# Substitutions in a minibinder against a Streptomyces TetR family regulator

The target was a TetR family transcriptional regulator from Streptomyces.

Target sequence: MHAAFGPPRCRGATTLPDEEARAAAAASLDVLREAARGCVEAGVLRPDADVDEITDTLWAAAHGVISLERGGHFPDGRGERRFRTLTRAAVNAFLP

Starting binder: MTEEEKKSYRANLGFAAAYPAAVEFGASEKDIKKLEEKFKEFKENGKPTYEDPPDIGSEILDLIEEENE

Folding the sequences together gives this model.
């Protein structure tokens, strides 16, 4: 698993993949995927929602905000608010 | 399920997205373990706690700000 659609490795010197790094990345994505599955199973999201699509959408949202914040594109320092707004909007796209 | 419980599920899902992002941008293993502890109940049971929603968004942004220094 890796960020196939994602940005170039901005911190390349510290992001060389190895088995421990790959395991951590896979485990982190599993946390998000299981949260999405739990929401679908609980009836909080549409019962026919594609859990992998939810996972990818939320990951993309978080990636975008954090990437832009790290790149200095949000000079007002309000990255947290944008993170909350964008992830909430992404979750709302899957409401019943 | 109550509306409060539904809101907690959605909020926890939104914050769970911080996990793979933190790993992608090289948060330290110490900080990743901290995130794991905050989501341990959700990871093990598939059920978020609605009584104490995680304040993980703020913590992720703090980690990222340290990396930008």
């Amino acid at each position: 698993m890796h960020a196939a659609f994602g940005p170039p490795r901005c911190r390349g010197a510290t992001t060389l993949p190895d088995e421990e790094a790959r395991a951590a990345a896979a485990a982190s994505l599993d946390v998000l995927r299981e949260a999405a599955r739990g929401c679908v199973e609980a009836g909080v999201l549409r019962p026919d929602a594609d859990v992998d699509e939810i996972t990818d959408t939320l990951w993309a949202a978080a990636h975008g905000v954090i990437s832009l914040e790290r790149g200095g594109h949000f000079p007002d320092g309000r990255g947290e608010r944008r993170f909350r707004t964008l992830t909430r909007a992404a979750v709302n796209a899957f409401l019943p | 399920m109550t509306e409060e419980e539904k809101k907690s599920y959605r909020a926890n899902l939104g914050f769970a997205a911080a996990y793979p992002a933190a790993v992608e941008f090289g948060a330290s293993e110490k900080d990743i373990k901290k995130l794991e502890e905050k989501f341990k109940e959700f990871k093990e049971n598939g059920k978020p706690t609605y009584e104490d929603p995680p304040d993980i968004g703020s913590e992720i942004l703090d980690l990222i700000e340290e990396e930008n220094e």

All structures and effects on binding were predicted computationally rather than measured.

## 1. Y19I/E65K

Y19I/E65K came out ahead of the starting binder in the prediction and became the current lead. On binder helix 1, I19 kept tyrosine's contact with target S28 but lost V31. On helix 3, E65 had sat near the target's E69, while K65 made no steady contact. Relieving that repulsion may have helped, though neither substitution was tested alone.

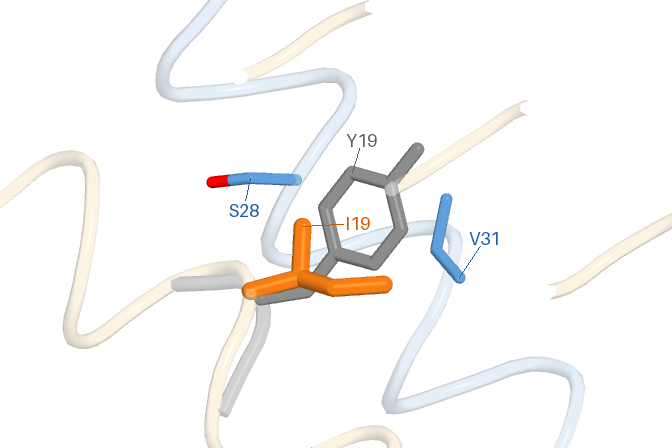
Y19I beside target S28 and V31, with the old side chain gray, the new one orange and target residues blue. Dashes in these pictures mark polar contacts in a single prediction; the discussion ignores those that don't recur across predictions.

## 2. E29P/Y50R

E29P/Y50R left predicted binding about level, so the current lead stayed. P29 removed a negative charge on helix 2 near target E20, while loop residue R50 gave up tyrosine's packing against target R84. The effects may have cancelled, or both may have been small.

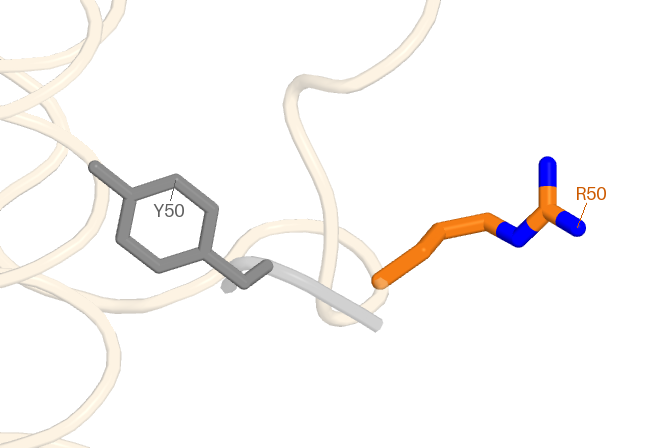
Y50R, with the old binder laid onto the new pose.

## 3. R10E/L13R

R10E/L13R was predicted to bind far worse, and the candidate could not be placed reliably on the target. On the current lead's helix 1, R10 lay against target V44 and V91, and L13 sat among A35, A36, C39, L58 and V91. Burying a charge in that nonpolar pocket was probably costly, and the charge reversal at position 10 may have contributed.

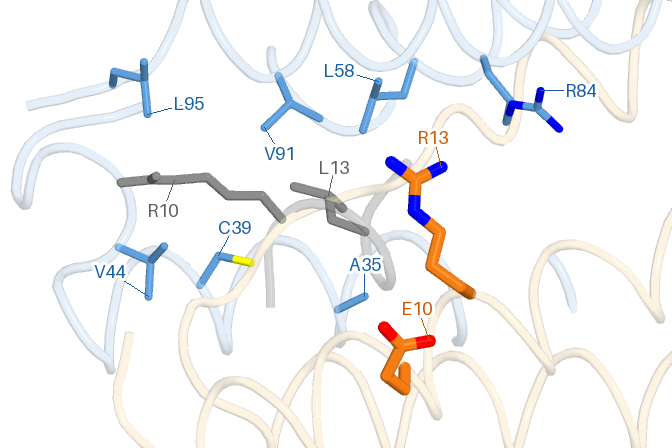
R10E/L13R laid onto the earlier pose, near target A35, C39, V44, L58 and V91.

## 4. V23W/Y50V

With V23W/Y50V, the prediction hardly moved and the current lead stood. W23 on helix 1 kept valine's contact with target A25 and added R11 and A24, while V50 lost target R84. Extra surface contact brought no net benefit.

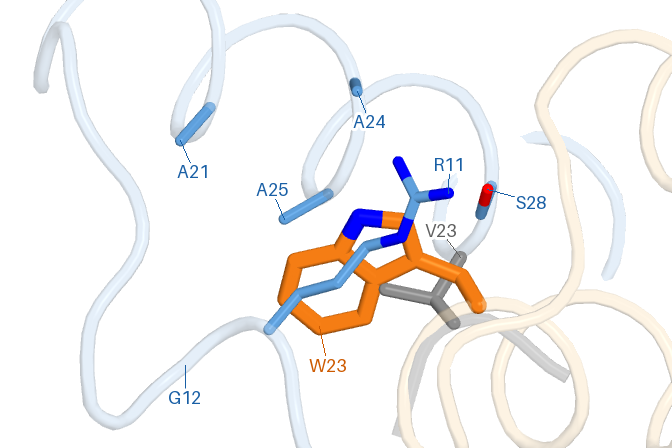
V23W near target R11, A24 and A25.

## 5. R10W/A16G

R10W/A16G fell far behind in the prediction. W10 touched target V91 and L95 instead of V44 and V91, and G16 only grazed target L32, where alanine had packed. The binder shifted, losing the contact of P20 with target L32 and the hydrogen bond from E24 to target W59. Tryptophan's bulk or glycine's tendency to loosen a helix could have unseated helix 1.

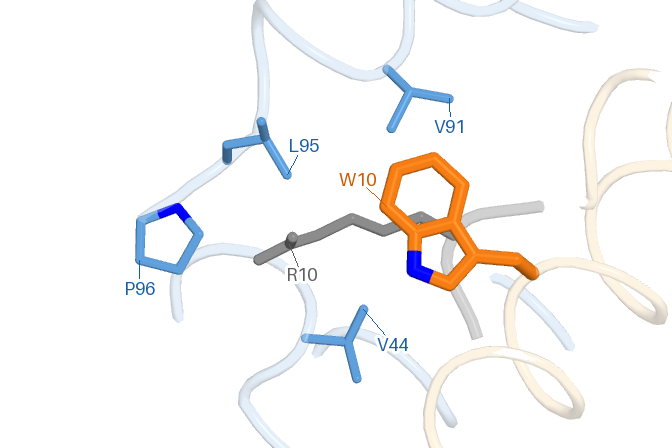
R10W beside target V44, V91, L95 and P96.

## 6. F39W/Y50L

The F39W/Y50L candidate was expected to be a weaker binder. W39 on helix 2 met target V31 as phenylalanine had, L50 lost target R84, and binder E24 lost its hydrogen bond to W59 and packing against H63. Earlier candidates had tolerated replacing Y50, so the larger ring at 39 seemed the likelier cause.

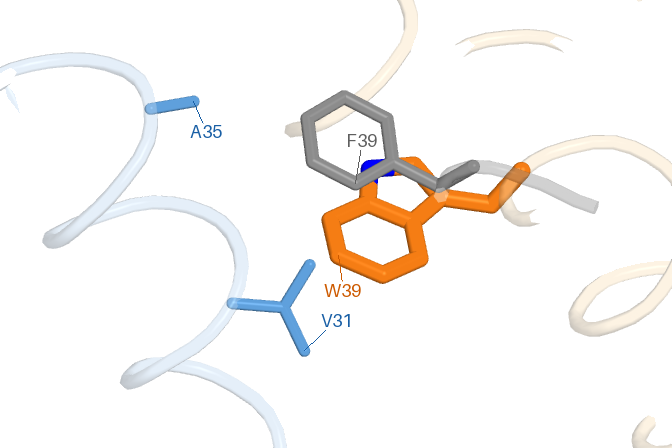
F39W beside target V31 and A35.

## 7. R10L/K47E

R10L/K47E came out behind in the prediction. L10 kept target V44 but no longer reached V91. Binder L13 also lost V91, and E24 lost its hydrogen bond to target W59. Loop position 47 made no steady contact either way, suggesting that arginine's long side chain was what the candidate missed.

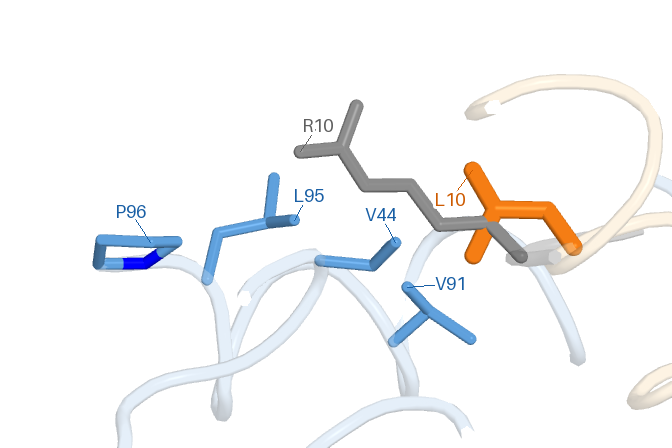
R10L beside target V44, V91, L95 and P96.

## 8. L13F/I60K

L13F/I60K was predicted to bind worse. F13 retained leucine's contacts and added target L32 and I54, while K60 on helix 3 lost isoleucine's glancing contact with target F83. The ring may have crowded the pocket, or lysine may have suited its nonpolar surroundings poorly.

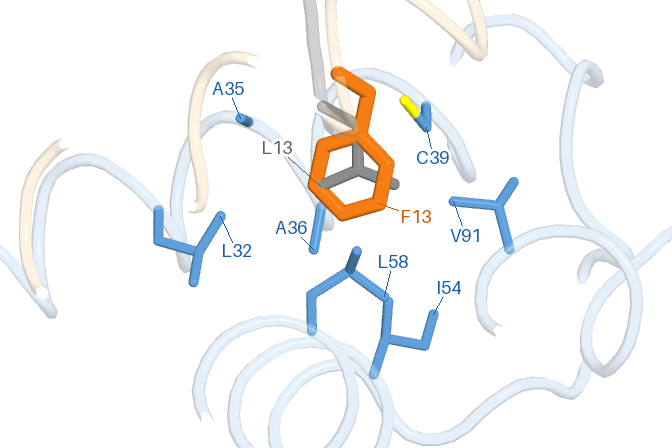
L13F among target L32, A35, A36, C39, I54, L58 and V91.

## 9. A18V/E67D

A18V/E67D roughly tied with the current lead in the prediction and was not kept. V18 on helix 1 rested against target F83 just as alanine had, so there appeared to be room for a little more bulk. Neither acid at binder position 67 made steady contact.

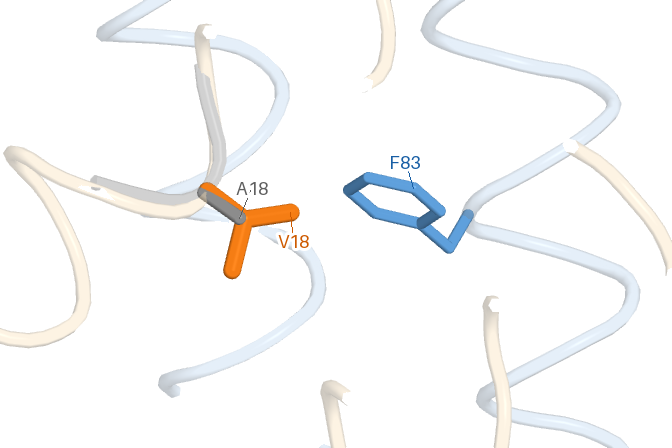
A18V beside target F83.

## 10. L61Q/L63W

For L61Q/L63W, expected binding was essentially unchanged, and the current lead remained. On helix 3, Q61 lost leucine's contact with target E80, while W63 brushed target I66 from a previously unengaged position. Neither leucine seemed essential.

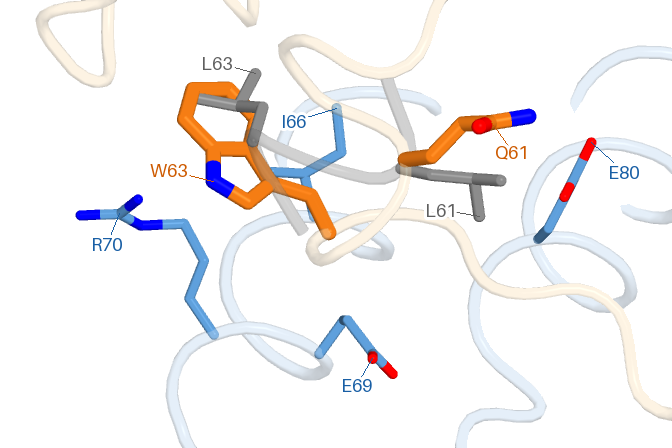
L61Q/L63W near target I66, E69, R70 and E80.

## 11. E29I/E36T

E29I/E36T gave a weaker predicted binder. On helix 2, I29 replaced the repulsion from target E20 with packing against E20 and A21. T36 skimmed target V31, where glutamate had skimmed both S28 and V31. These contacts did not explain the decline.

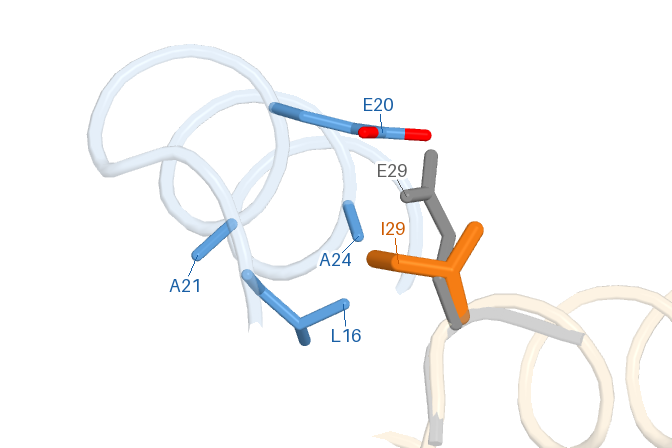
E29I near target L16, E20, A21 and A24.

## 12. Y9M/L61V

Y9M/L61V was predicted to bind better and became the current lead. M9 on helix 1 kept tyrosine's contacts with target C39, A42 and V44, and V61 still met target E80. Elsewhere, binder F15 gained contact with target R84. Flexible methionine may have fitted the nonpolar patch better, but its effect could not be separated from valine's.

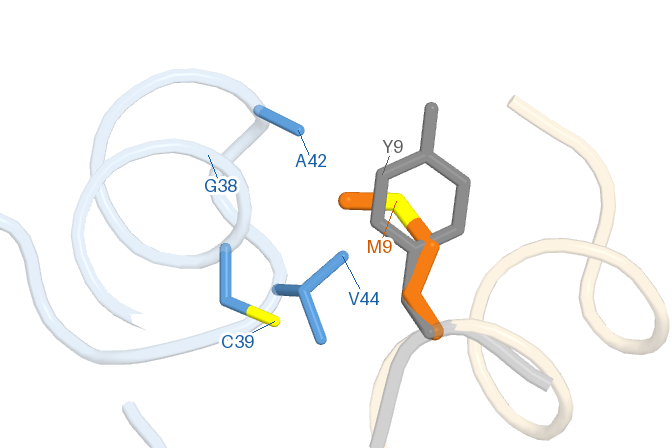
Y9M beside target G38, C39, A42 and V44.

## 13. R10W/L13Y

R10W/L13Y landed far behind in the prediction, with no dependable binding arrangement. R10 had lain across target V44, V91 and L95, and L13 had filled the pocket between C39 and L58. Tyrosine probably brought too much bulk and a hard-to-bury hydroxyl, though R10W had also appeared in an earlier large loss.

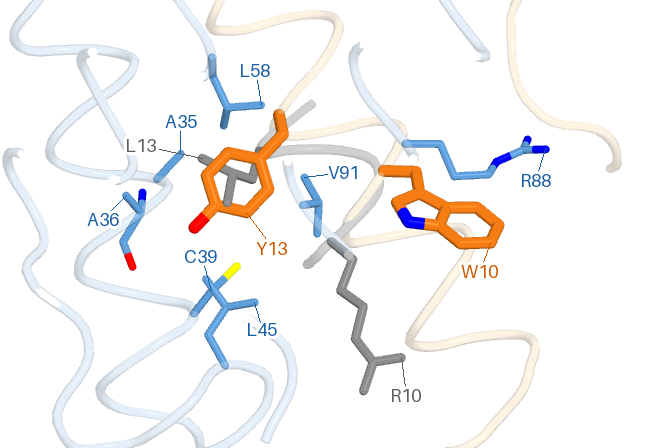
R10W/L13Y laid onto the earlier pose, near target A35, C39, L58, R88 and V91.

## 14. L63W/E66K

L63W/E66K made little predicted difference and was set aside. L63 had grazed target R70, whereas W63 settled against target I66. Binder position 66 had no steady contact with either charge. As in candidate 10, a large ring here offered no evident advantage.

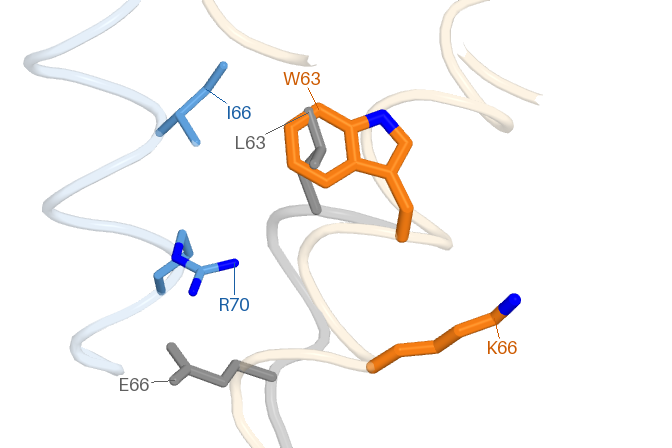
L63W/E66K near target I66 and R70.

## 15. F39M/I64V

F39M/I64V was expected to bind about as well as the current lead, which was retained. M39 lost target V31, and V64 on helix 3 touched target E69 and R70 instead of I66 and E69. The V31 contact therefore looked dispensable.

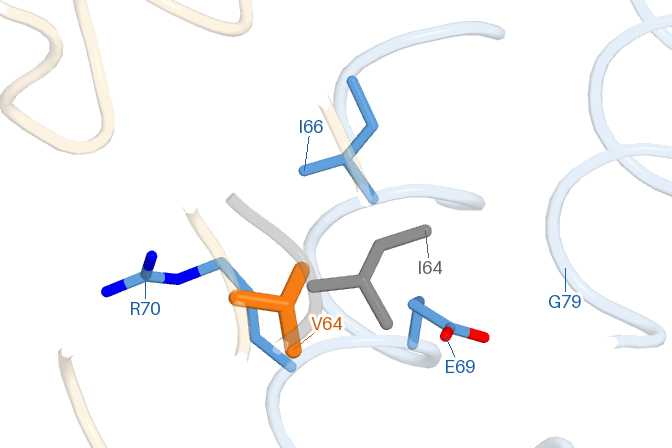
I64V near target I66, E69, R70 and G79.

## 16. F25L/P54E

F25L/P54E came out ahead in the prediction and took over as the current lead. L25 on helix 1 kept target H63, I66 and S67 but released R70, while position 54 on helix 3 made no steady contact before or after.

Binder P20 gained a backbone hydrogen bond to target W59, A21 reached H63, and Y50 formed a hydrogen bond to T87, although F15 lost R84. The smaller leucine may have let the binder seat more closely, or replacing proline may have adjusted helix 3.

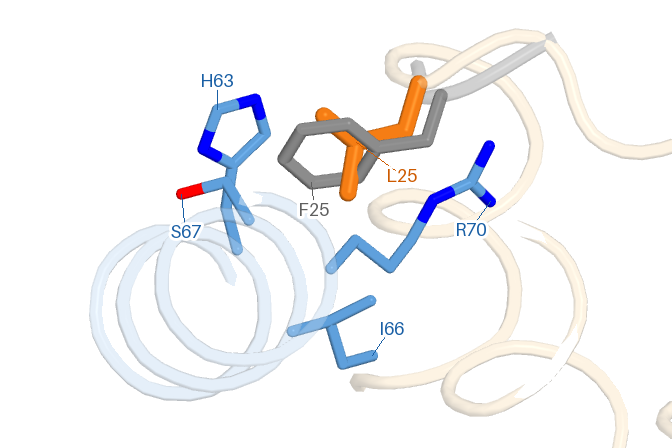
F25L beside target H63, I66, S67 and R70.

## 17. P20T/I56A

P20T/I56A was expected to be a far weaker binder. On helix 1, T20 gained a hydrogen bond to the backbone of target S28, but lost proline's packing against L32 and backbone hydrogen bond to W59. On helix 3, A56 lost isoleucine's contacts with target F83 and R84. Reduced nonpolar packing at either site could have been responsible.

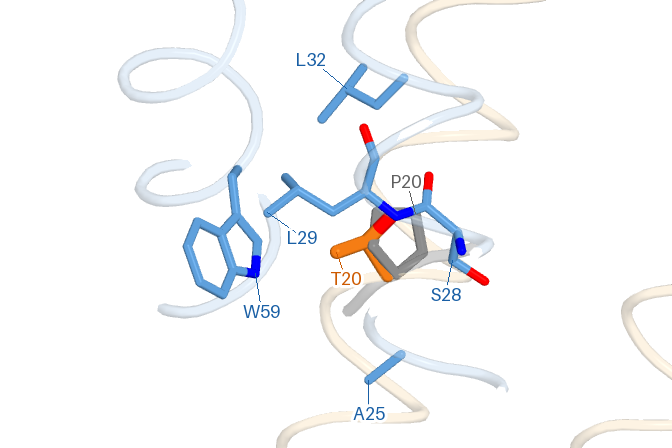
P20T among target A25, S28, L29, L32 and W59.

## 18. G14L/S58L

G14L/S58L was predicted to bind far worse. G14 on helix 1 had lightly touched target L58, F83, T87 and V91, whereas L14 pressed against T87. On helix 3, binder L58 reached target E80, which serine had not. Binder R10 and L13 both lost target V91, suggesting that a side chain at 14 wedged helix 1 away.

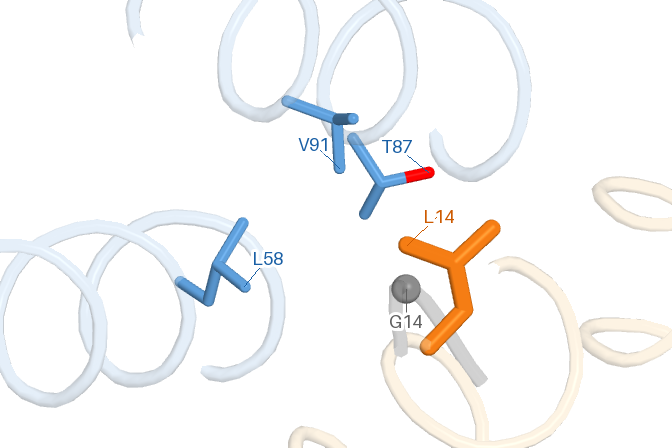
G14L beside target L58, T87 and V91.

## What the predictions favored

The best design carried Y9M/Y19I/F25L/P54E/L61V/E65K, from candidates 1, 12 and 16. It was predicted to bind far better than the starting binder, with a confidently modelled interface.

Final binder: MTEEEKKSMRANLGFAAAIPAAVELGASEKDIKKLEEKFKEFKENGKPTYEDPEDIGSEIVDLIKEENE

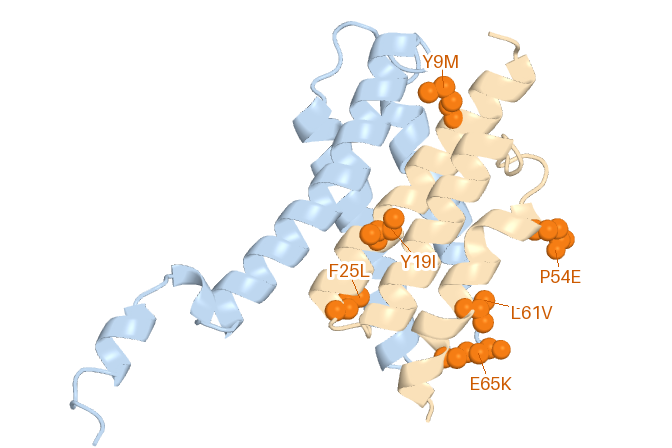
The final complex, with the target pale blue, the binder pale orange and side chains that differ from the start as orange spheres.

Because substitutions came in pairs, preferences at single positions remained inferences. The predictions favored a close-fitting, largely nonpolar face on binder helix 1. This put flexible M9 against target C39, A42 and V44, long R10 across V44, V91 and L95, and aliphatic L13 into the pocket by A35 and A36. Small G14, A16, A17 and A21 appeared to allow close approach. Farther along, binder P20 nestled against target L32 and W59, E24 hydrogen-bonded to H63, and medium-sized L25 covered H63, I66 and S67.

Support came from the binder's nonpolar I56 and I60 against target F83, V61 against E80, and salt bridges from binder E51 and E67 to target R88 and R70. Binder positions 18, 23, 63 and 64 tolerated the changes tried.

The predictions argued against charge or aromatic bulk at binder position 13, replacing R10, enlarging G14, and stripping packing from A16, P20 or I56. More tentatively, they disfavored tryptophan at 39 and an acid at 65, near target E69.